Q: What surface of the target, a bacterial methionine--tRNA ligase, does this 73-residue minibinder cover?

Target sequence: MSEAGKTEPVVPHPPTPPAAPAQAAQATIEDFQRLAFRVGIITAAADHPNADRLLVLTVDIGEGQPRQVVAGIRGSYEAASLVGKHVVVVANLKPAMLRGVESQGMVLAASDGTSLVLVSPEKPVPAGRPVK

Starting binder: MIEIDLSPIDFVRLIMQFGAAQGIKTAREAFEAFLRWLRANGLSIVKEEEVRREVEEMREDVEEFLRENAPDQ

Modelled complex:
């Protein structure tokens, strides 16, 4: 850190810390705000053509066209049971090819020790609303 | 140490994003660097060996992501 002349501004800021879990290190509100969490509604779901543990989800997050999201929940959910479910989507990840299918986000799930359980709003919320 | 229990495919997505941001070029290096970063922050992975296997099986997907999303310049 060096002091700039007499104009301001700027104290050099520290390196951006990695996002930290609340228990290991405290996160700032700015760390949290870097992720775009949105409510999504699953409008279609199918088995992944190339992977036994993956589902391919079609998820409405209020953008005028749905997202395709690949999720590792097939051992915990059957595709047919998912249509209409509300989920929380991480919406600002770069798209990736996952076993030959493009994924445009990530749905949140919690483990109960043996199965994955989708994270969902307790009450209905429109697709695309931010989760804060 | 806090253990994180996500599906293996979710870890692969996180490893892709982490590795690309670091300019890492191989799947193995991205995975190992992600593990070191987790440990430095008091975290570990439940089923680490299953995640390692998934990263290896998806090496081409991971490495394509790393090439396409490398830091510019």
């Amino acid at each position: 850190m060096s002091e700039a002349g007499k104009t301001e501004p700027v104290v050099p800021h520290p390196p951006t810390p990695p996002a930290a879990p609340a228990q290991a290190a405290q996160a700032t509100i700015e760390d949290f705000q870097r992720l775009a969490f949105r409510v999504g509604i699953i409008t279609a779901a199918a088995d992944h053509p190339n992977a036994d543990r993956l589902l391919v989800l079609t998820v409405d997050i209020g953008e005028g066209q749905p997202r395709q999201v690949v999720a590792g929940i097939r051992g915990s959910y059957e595709a047919a049971s998912l249509v209409g479910k509300h989920v929380v989507v991480v919406a600002n990840l770069k798209p990736a090819m996952l076993r030959g299918v493009e994924s445009q986000g990530m749905v949140l799930a919690a483990s109960d020790g043996t199965s994955l359980v989708l994270v969902s709003p307790e009450k209905p919320v429109p697709a695309g609303r931010p989760v804060k | 140490m806090i253990e994180i229990d996500l599906s293996p495919i979710d870890f692969v997505r996180l490893i892709m994003q982490f590795g690309a941001a670091q300019g890492i070029k191989t799947a193995r290096e991205a995975f190992e660097a992600f593990l070191r970063w987790l440990r430095a922050n008091g975290l570990s992975i439940v089923k680490e060996e299953e995640v390692r296997r998934e990263v290896e099986e998806m090496r081409e997907d991971v490495e394509e992501f790393l090439r396409e999303n490398a830091p510019d310049q």

A: Mainly the strands and loops from target Leu93 to Met106, where hydrophobic side chains lie among exposed backbone groups and the positively charged Lys94 and Arg99. The binder's first and third helices rest against this stretch. All structures and binding effects here are computed, and confirming them would take experiments.

Q: What does Asp10Glu do in the binder's first helix?

A: Predicted binding is weaker. Asp10 rests against target Met106, whereas the glutamate design has no reliable placement on the target. The charge is unchanged, so the extra length may be the difficulty. The starting binder remains the working design.

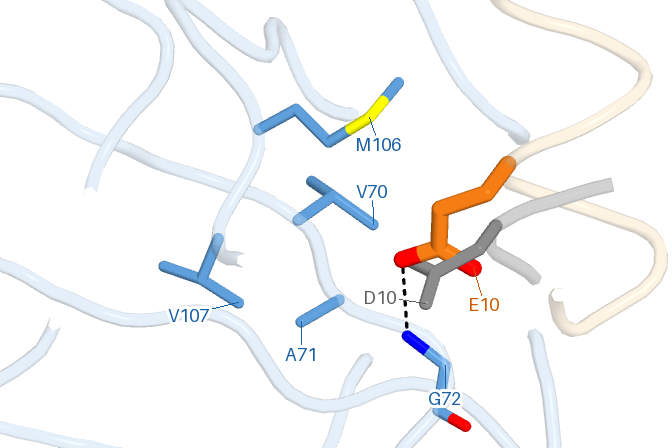
Asp10Glu near target Ala71, Gly72 and Met106, with the old side chain gray, the new one orange and target residues blue. Throughout, dashed lines are the polar contacts of just the one model drawn; the text counts only contacts that most of the models share.

Q: And Gln17Arg, further along that helix?

A: It is expected to hurt greatly. Gln17 lies against target Leu93, and with arginine the binding arrangement becomes uncertain. A longer, charged side chain may be a poor neighbor for that leucine.

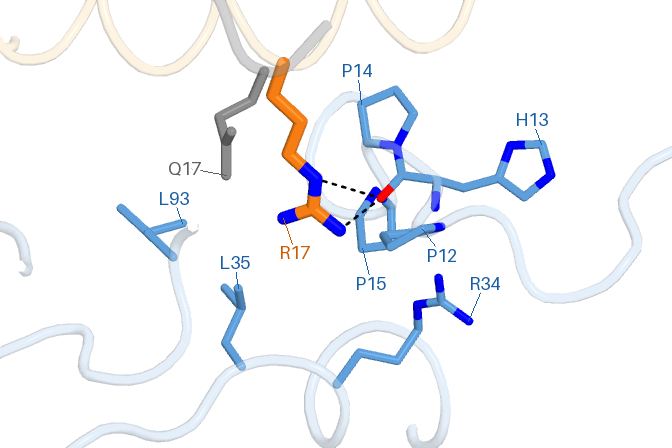
Gln17Arg with target Arg34, Leu35 and Leu93.

Q: What about Ile2Thr in the first strand?

A: Predicted binding is about the same, so Ile2 stays. Isoleucine only grazes target Ala24; with threonine, the binder shifts and this position has no lasting contact. There seems to be little to lose here.

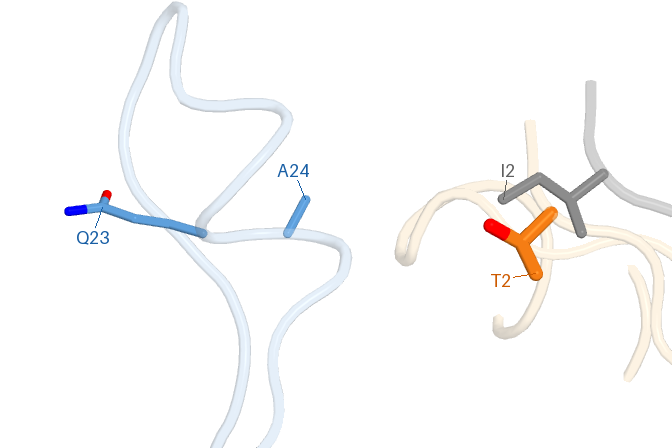
Ile2Thr beside target Gln23 and Ala24.

Q: How does Glu54Tyr, in the third helix, fare?

A: This design is predicted to bind more tightly and becomes the working design. Glu54 forms a salt bridge with target Arg99, while tyrosine merely brushes target Arg53. The binder also moves, and its Asp61 loses contact with target Met97. These contacts do not explain the gain.

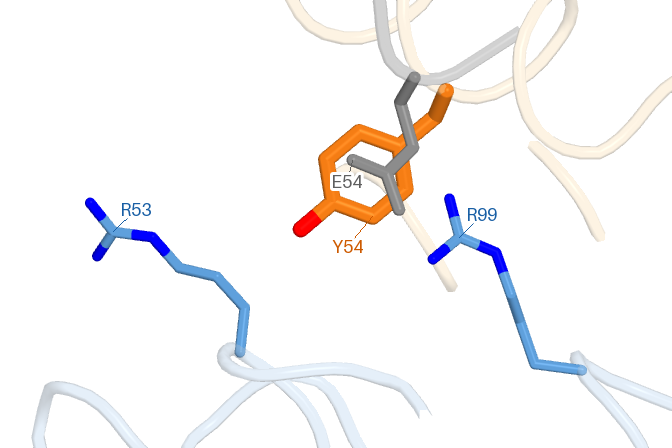
Glu54Tyr with target Arg53 and Arg99.

Q: What happens with Leu43Tyr in the second strand?

A: It is predicted to destabilize the complex severely and is dropped. Leu43 makes only glancing contact with target Ala24, and the tyrosine design cannot be placed with confidence. So faint a contact hardly accounts for the loss; the larger ring might disturb the binder's own packing.

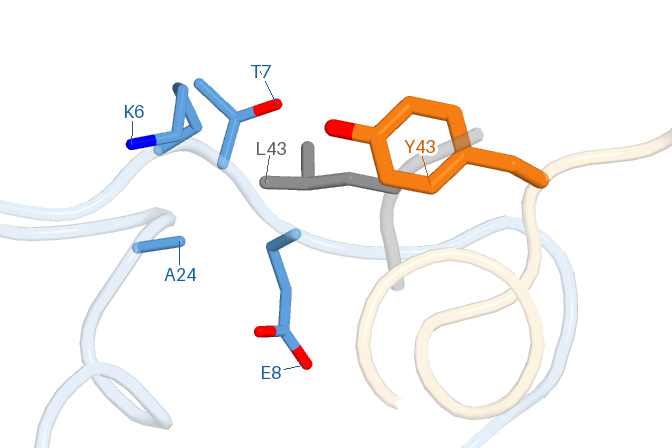
Leu43Tyr laid onto the earlier design's pose, near target Lys6, Thr7, Glu8 and Ala24.

Q: Back in the first helix, what does Asp10Ala do?

A: Predicted binding is much weaker. Alanine removes the carboxylate from a residue that meets target Met106, and no dependable arrangement emerges. Since glutamate also hurts, the site seems to favor aspartate's particular combination of reach and polarity. Asp10 is retained.

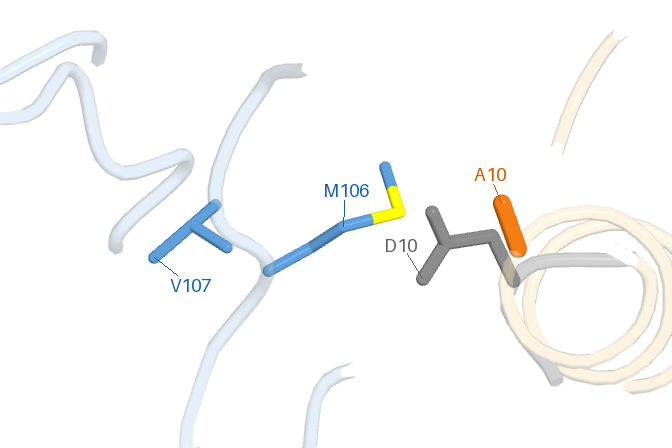
Asp10Ala beside target Met106 and Val107.

Q: And Gly42Phe, in the loop before the second strand?

A: It is expected to hurt, so glycine stays. Gly42 has no consistent partner, while phenylalanine reaches target Ala22 and Gln23. The binder repositions, restoring its Asp61 contact with target Met97 but separating its Leu14 from target Met106. New packing at the edge may come at the expense of the center, or the loop may need glycine's flexibility.

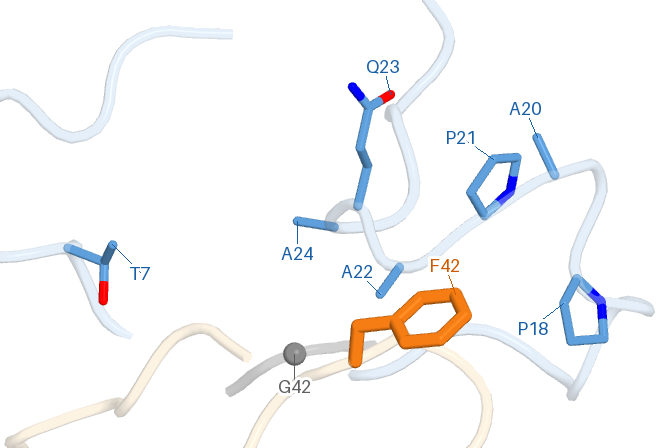
Gly42Phe with target Pro21, Ala22, Gln23 and Ala24.

Q: What is the effect of Arg13Tyr in the first helix?

A: Predicted binding is much stronger, and the mutation joins Glu54Tyr in the working design. Arginine lies against target Ala96, Leu98 and Met106, hydrogen bonding to Ser103 and to the backbone of Lys94 and Gly105. Tyrosine keeps that packing, extends it to target Leu93 and Gly105, and bonds to the backbone of Lys94, Ser103 and Gly105. As the binder resettles, its Gln17 also meets target Lys94.

An aromatic ring probably suits these hydrophobic surroundings better than a charged group, which is costly to remove from water, while tyrosine's hydroxyl still allows hydrogen bonding.

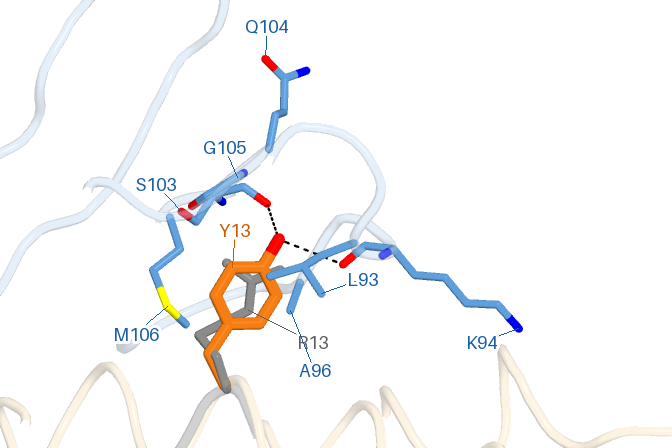
Arg13Tyr among target Leu93, Lys94, Ala96, Ser103, Gly105 and Met106.

Q: How about Phe65Val in the third helix?

A: That design is predicted to bind far more weakly and is set aside. The phenylalanine ring spans target Lys94, Pro95 and Ala96, but valine scarcely reaches Ala96. The binder shifts and its Asn69 gains a hydrogen bond to target Lys94, apparently too little to replace the ring's broad contact. Valine is also generally less comfortable in helices.

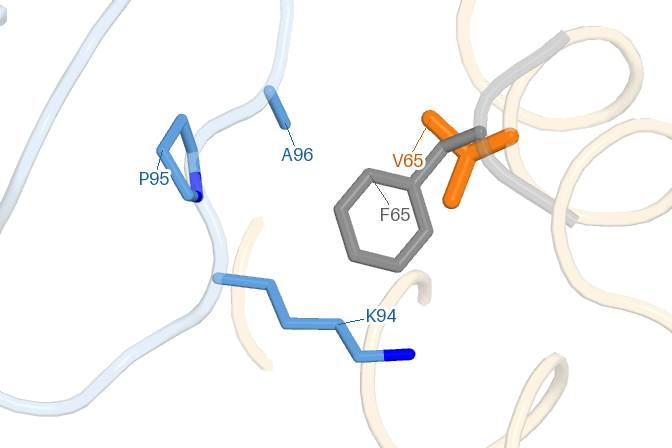
Phe65Val beside target Lys94, Pro95 and Ala96.

Q: What does Asp61Glu do, one helical turn away?

A: It is predicted to stabilize the complex and is carried forward. Aspartate hydrogen bonds to the backbone of target Arg99. With some movement of the binder, glutamate keeps that bond, adds one to the backbone of target Gly100, and lies along Met97 and Arg99. Its extra methylene plausibly brings the carboxylate within better reach of the loop's backbone NH groups.

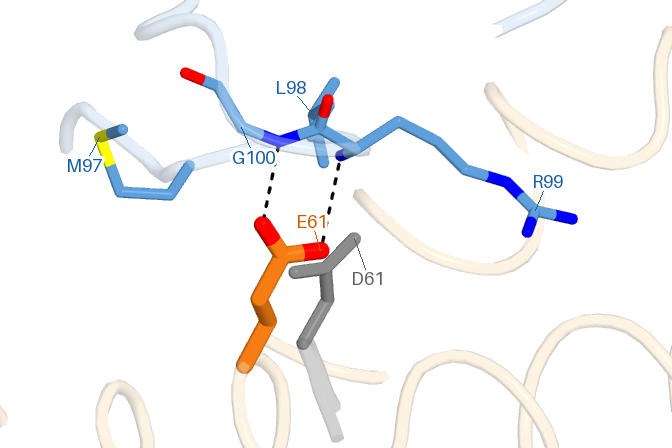
Asp61Glu with target Met97, Leu98, Arg99 and Gly100.

Q: And Met58Tyr on the same helix?

A: Predicted binding is weaker, so Met58 remains. Methionine touches target Leu98 and Arg99, whereas tyrosine keeps only Arg99. In the shifted complex, binder Tyr13 and Met16 also lose Leu98, and Glu61 loses its bond to target Gly100. Binder Glu57 gains a backbone hydrogen bond and Glu61 a salt bridge, both with Arg99, but these seem not to compensate. Flexible methionine may fit around Leu98 in a way a rigid ring cannot.

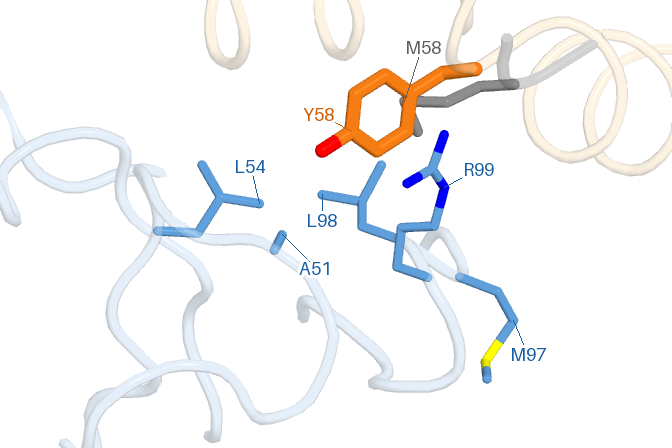
Met58Tyr near target Leu54, Met97, Leu98 and Arg99.

Q: With Glu61 now in place, what does Phe65Val do?

A: Again it is expected to hurt badly, and Phe65 stays. The ring covers target Lys94 and Ala96 in the working design, and the valine version has no well-defined position on the target. A large loss in both backgrounds suggests that this packing matters with either acid at binder position 61.

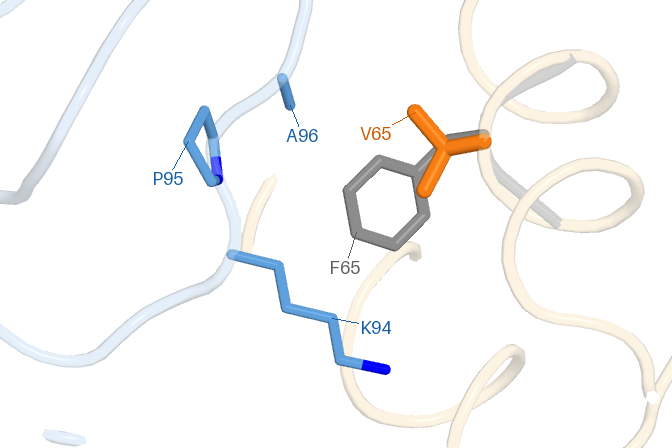
Phe65Val laid onto the earlier design's pose, with target Lys94, Pro95 and Ala96.

Q: What about Asn41Arg in the second helix?

A: Predicted binding is essentially unchanged. Asparagine sits against target Ala25, while arginine skims Pro21, Ala24 and Ala25. Trading a closer contact for scattered light ones appears to bring no advantage, and the working design keeps Asn41.

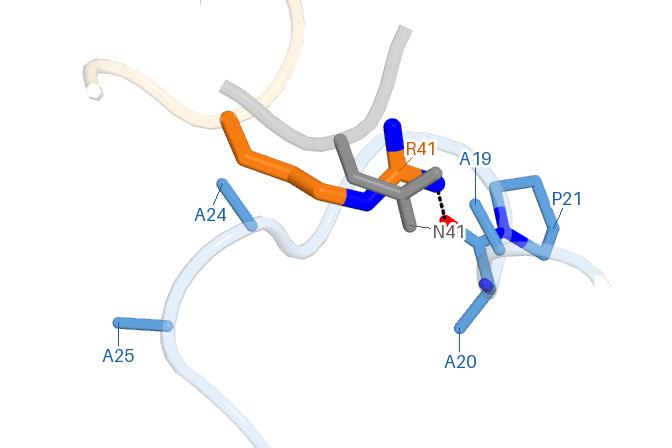
Asn41Arg near target Pro21, Ala24 and Ala25.

Q: How does Ala21Gln fare in the first helix?

A: It is expected neither to help nor to hurt, and is not adopted. Alanine has no persistent target contact, and glutamine only just reaches target Pro9, probably too lightly to matter.

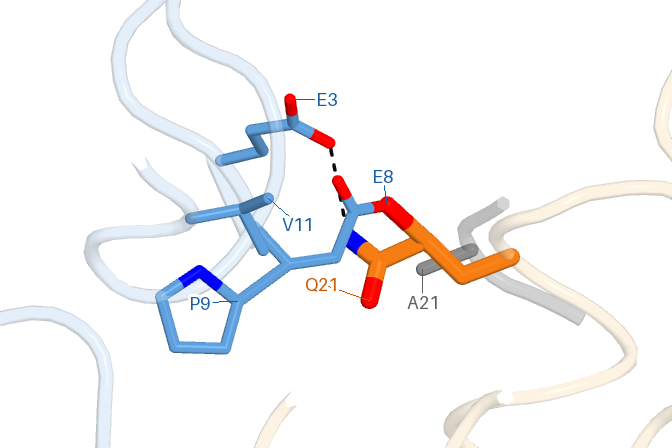
Ala21Gln with target Glu8, Pro9 and Val11.

Q: And Phe18Tyr, also in that helix?

A: The design is predicted to bind about as tightly, so Phe18 stays. Neither ring engages the target steadily, which presumably leaves the added hydroxyl without a partner there.

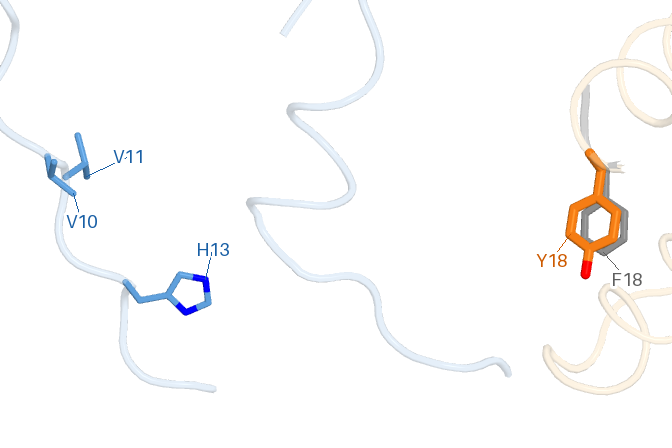
Phe18Tyr with target Val10, Val11 and His13.

Q: What happens with Glu61Pro in the third helix?

A: It is predicted to destabilize the complex greatly. Glutamate's hydrogen bonds to the backbone of target Arg99 and Gly100 disappear, and proline only brushes Met97 and Arg99. The binder moves, its Tyr13 loses target Leu98, and its Glu57 trades a salt bridge with Arg99 for a backbone hydrogen bond. A new contact between binder Trp37 and target Pro15 does not appear to offset this. Proline lacks the carboxylate and may also bend the helix.

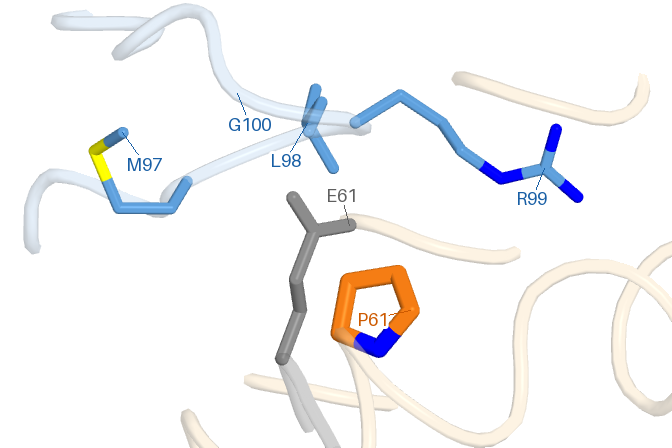
Glu61Pro beside target Met97, Leu98, Arg99 and Gly100.

Q: Which design comes out best overall?

A: Arg13Tyr/Glu54Tyr/Asp61Glu. It is predicted to bind much more tightly than the starting binder, and its interface is modelled with confidence.

Final sequence: MIEIDLSPIDFVYLIMQFGAAQGIKTAREAFEAFLRWLRANGLSIVKEEEVRRYVEEMREEVEEFLRENAPDQ

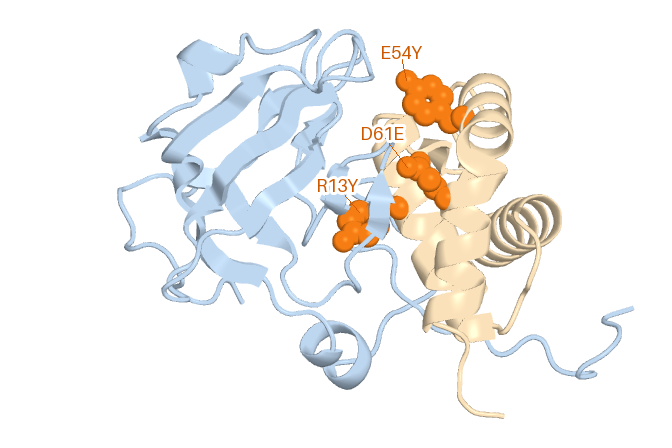
The whole final complex, with the target pale blue, the binder pale orange and the side chains of Arg13Tyr/Glu54Tyr/Asp61Glu as orange spheres.

Q: What does this target want from a binder?

A: The predictions favor hydrophobic packing combined with hydrogen bonds to the target's backbone between Leu93 and Met106. On the binder's first helix, that means tyrosine at 13, which supplies both, supported by a short aspartate at 10 and a neutral glutamine at 17. Binder Ile9 and Met16 also cover target Leu98, though neither is tested by mutation.

On the third helix, they favor flexible methionine at 58 against target Leu98, glutamate at 61 to reach the backbone of target Arg99 and Gly100, and a broad phenylalanine ring at 65 over target Lys94 and Ala96. Tyrosine is preferred to glutamate at 54, for unclear reasons.

They argue against lengthening or trimming binder Asp10, and against arginine at 17, tyrosine at 58, proline at 61 or valine at 65. At the binder's periphery, the aromatic replacements at 42 and 43 are expected to hurt, while the mutations at 2, 18, 21 and 41 leave predicted binding much as it is.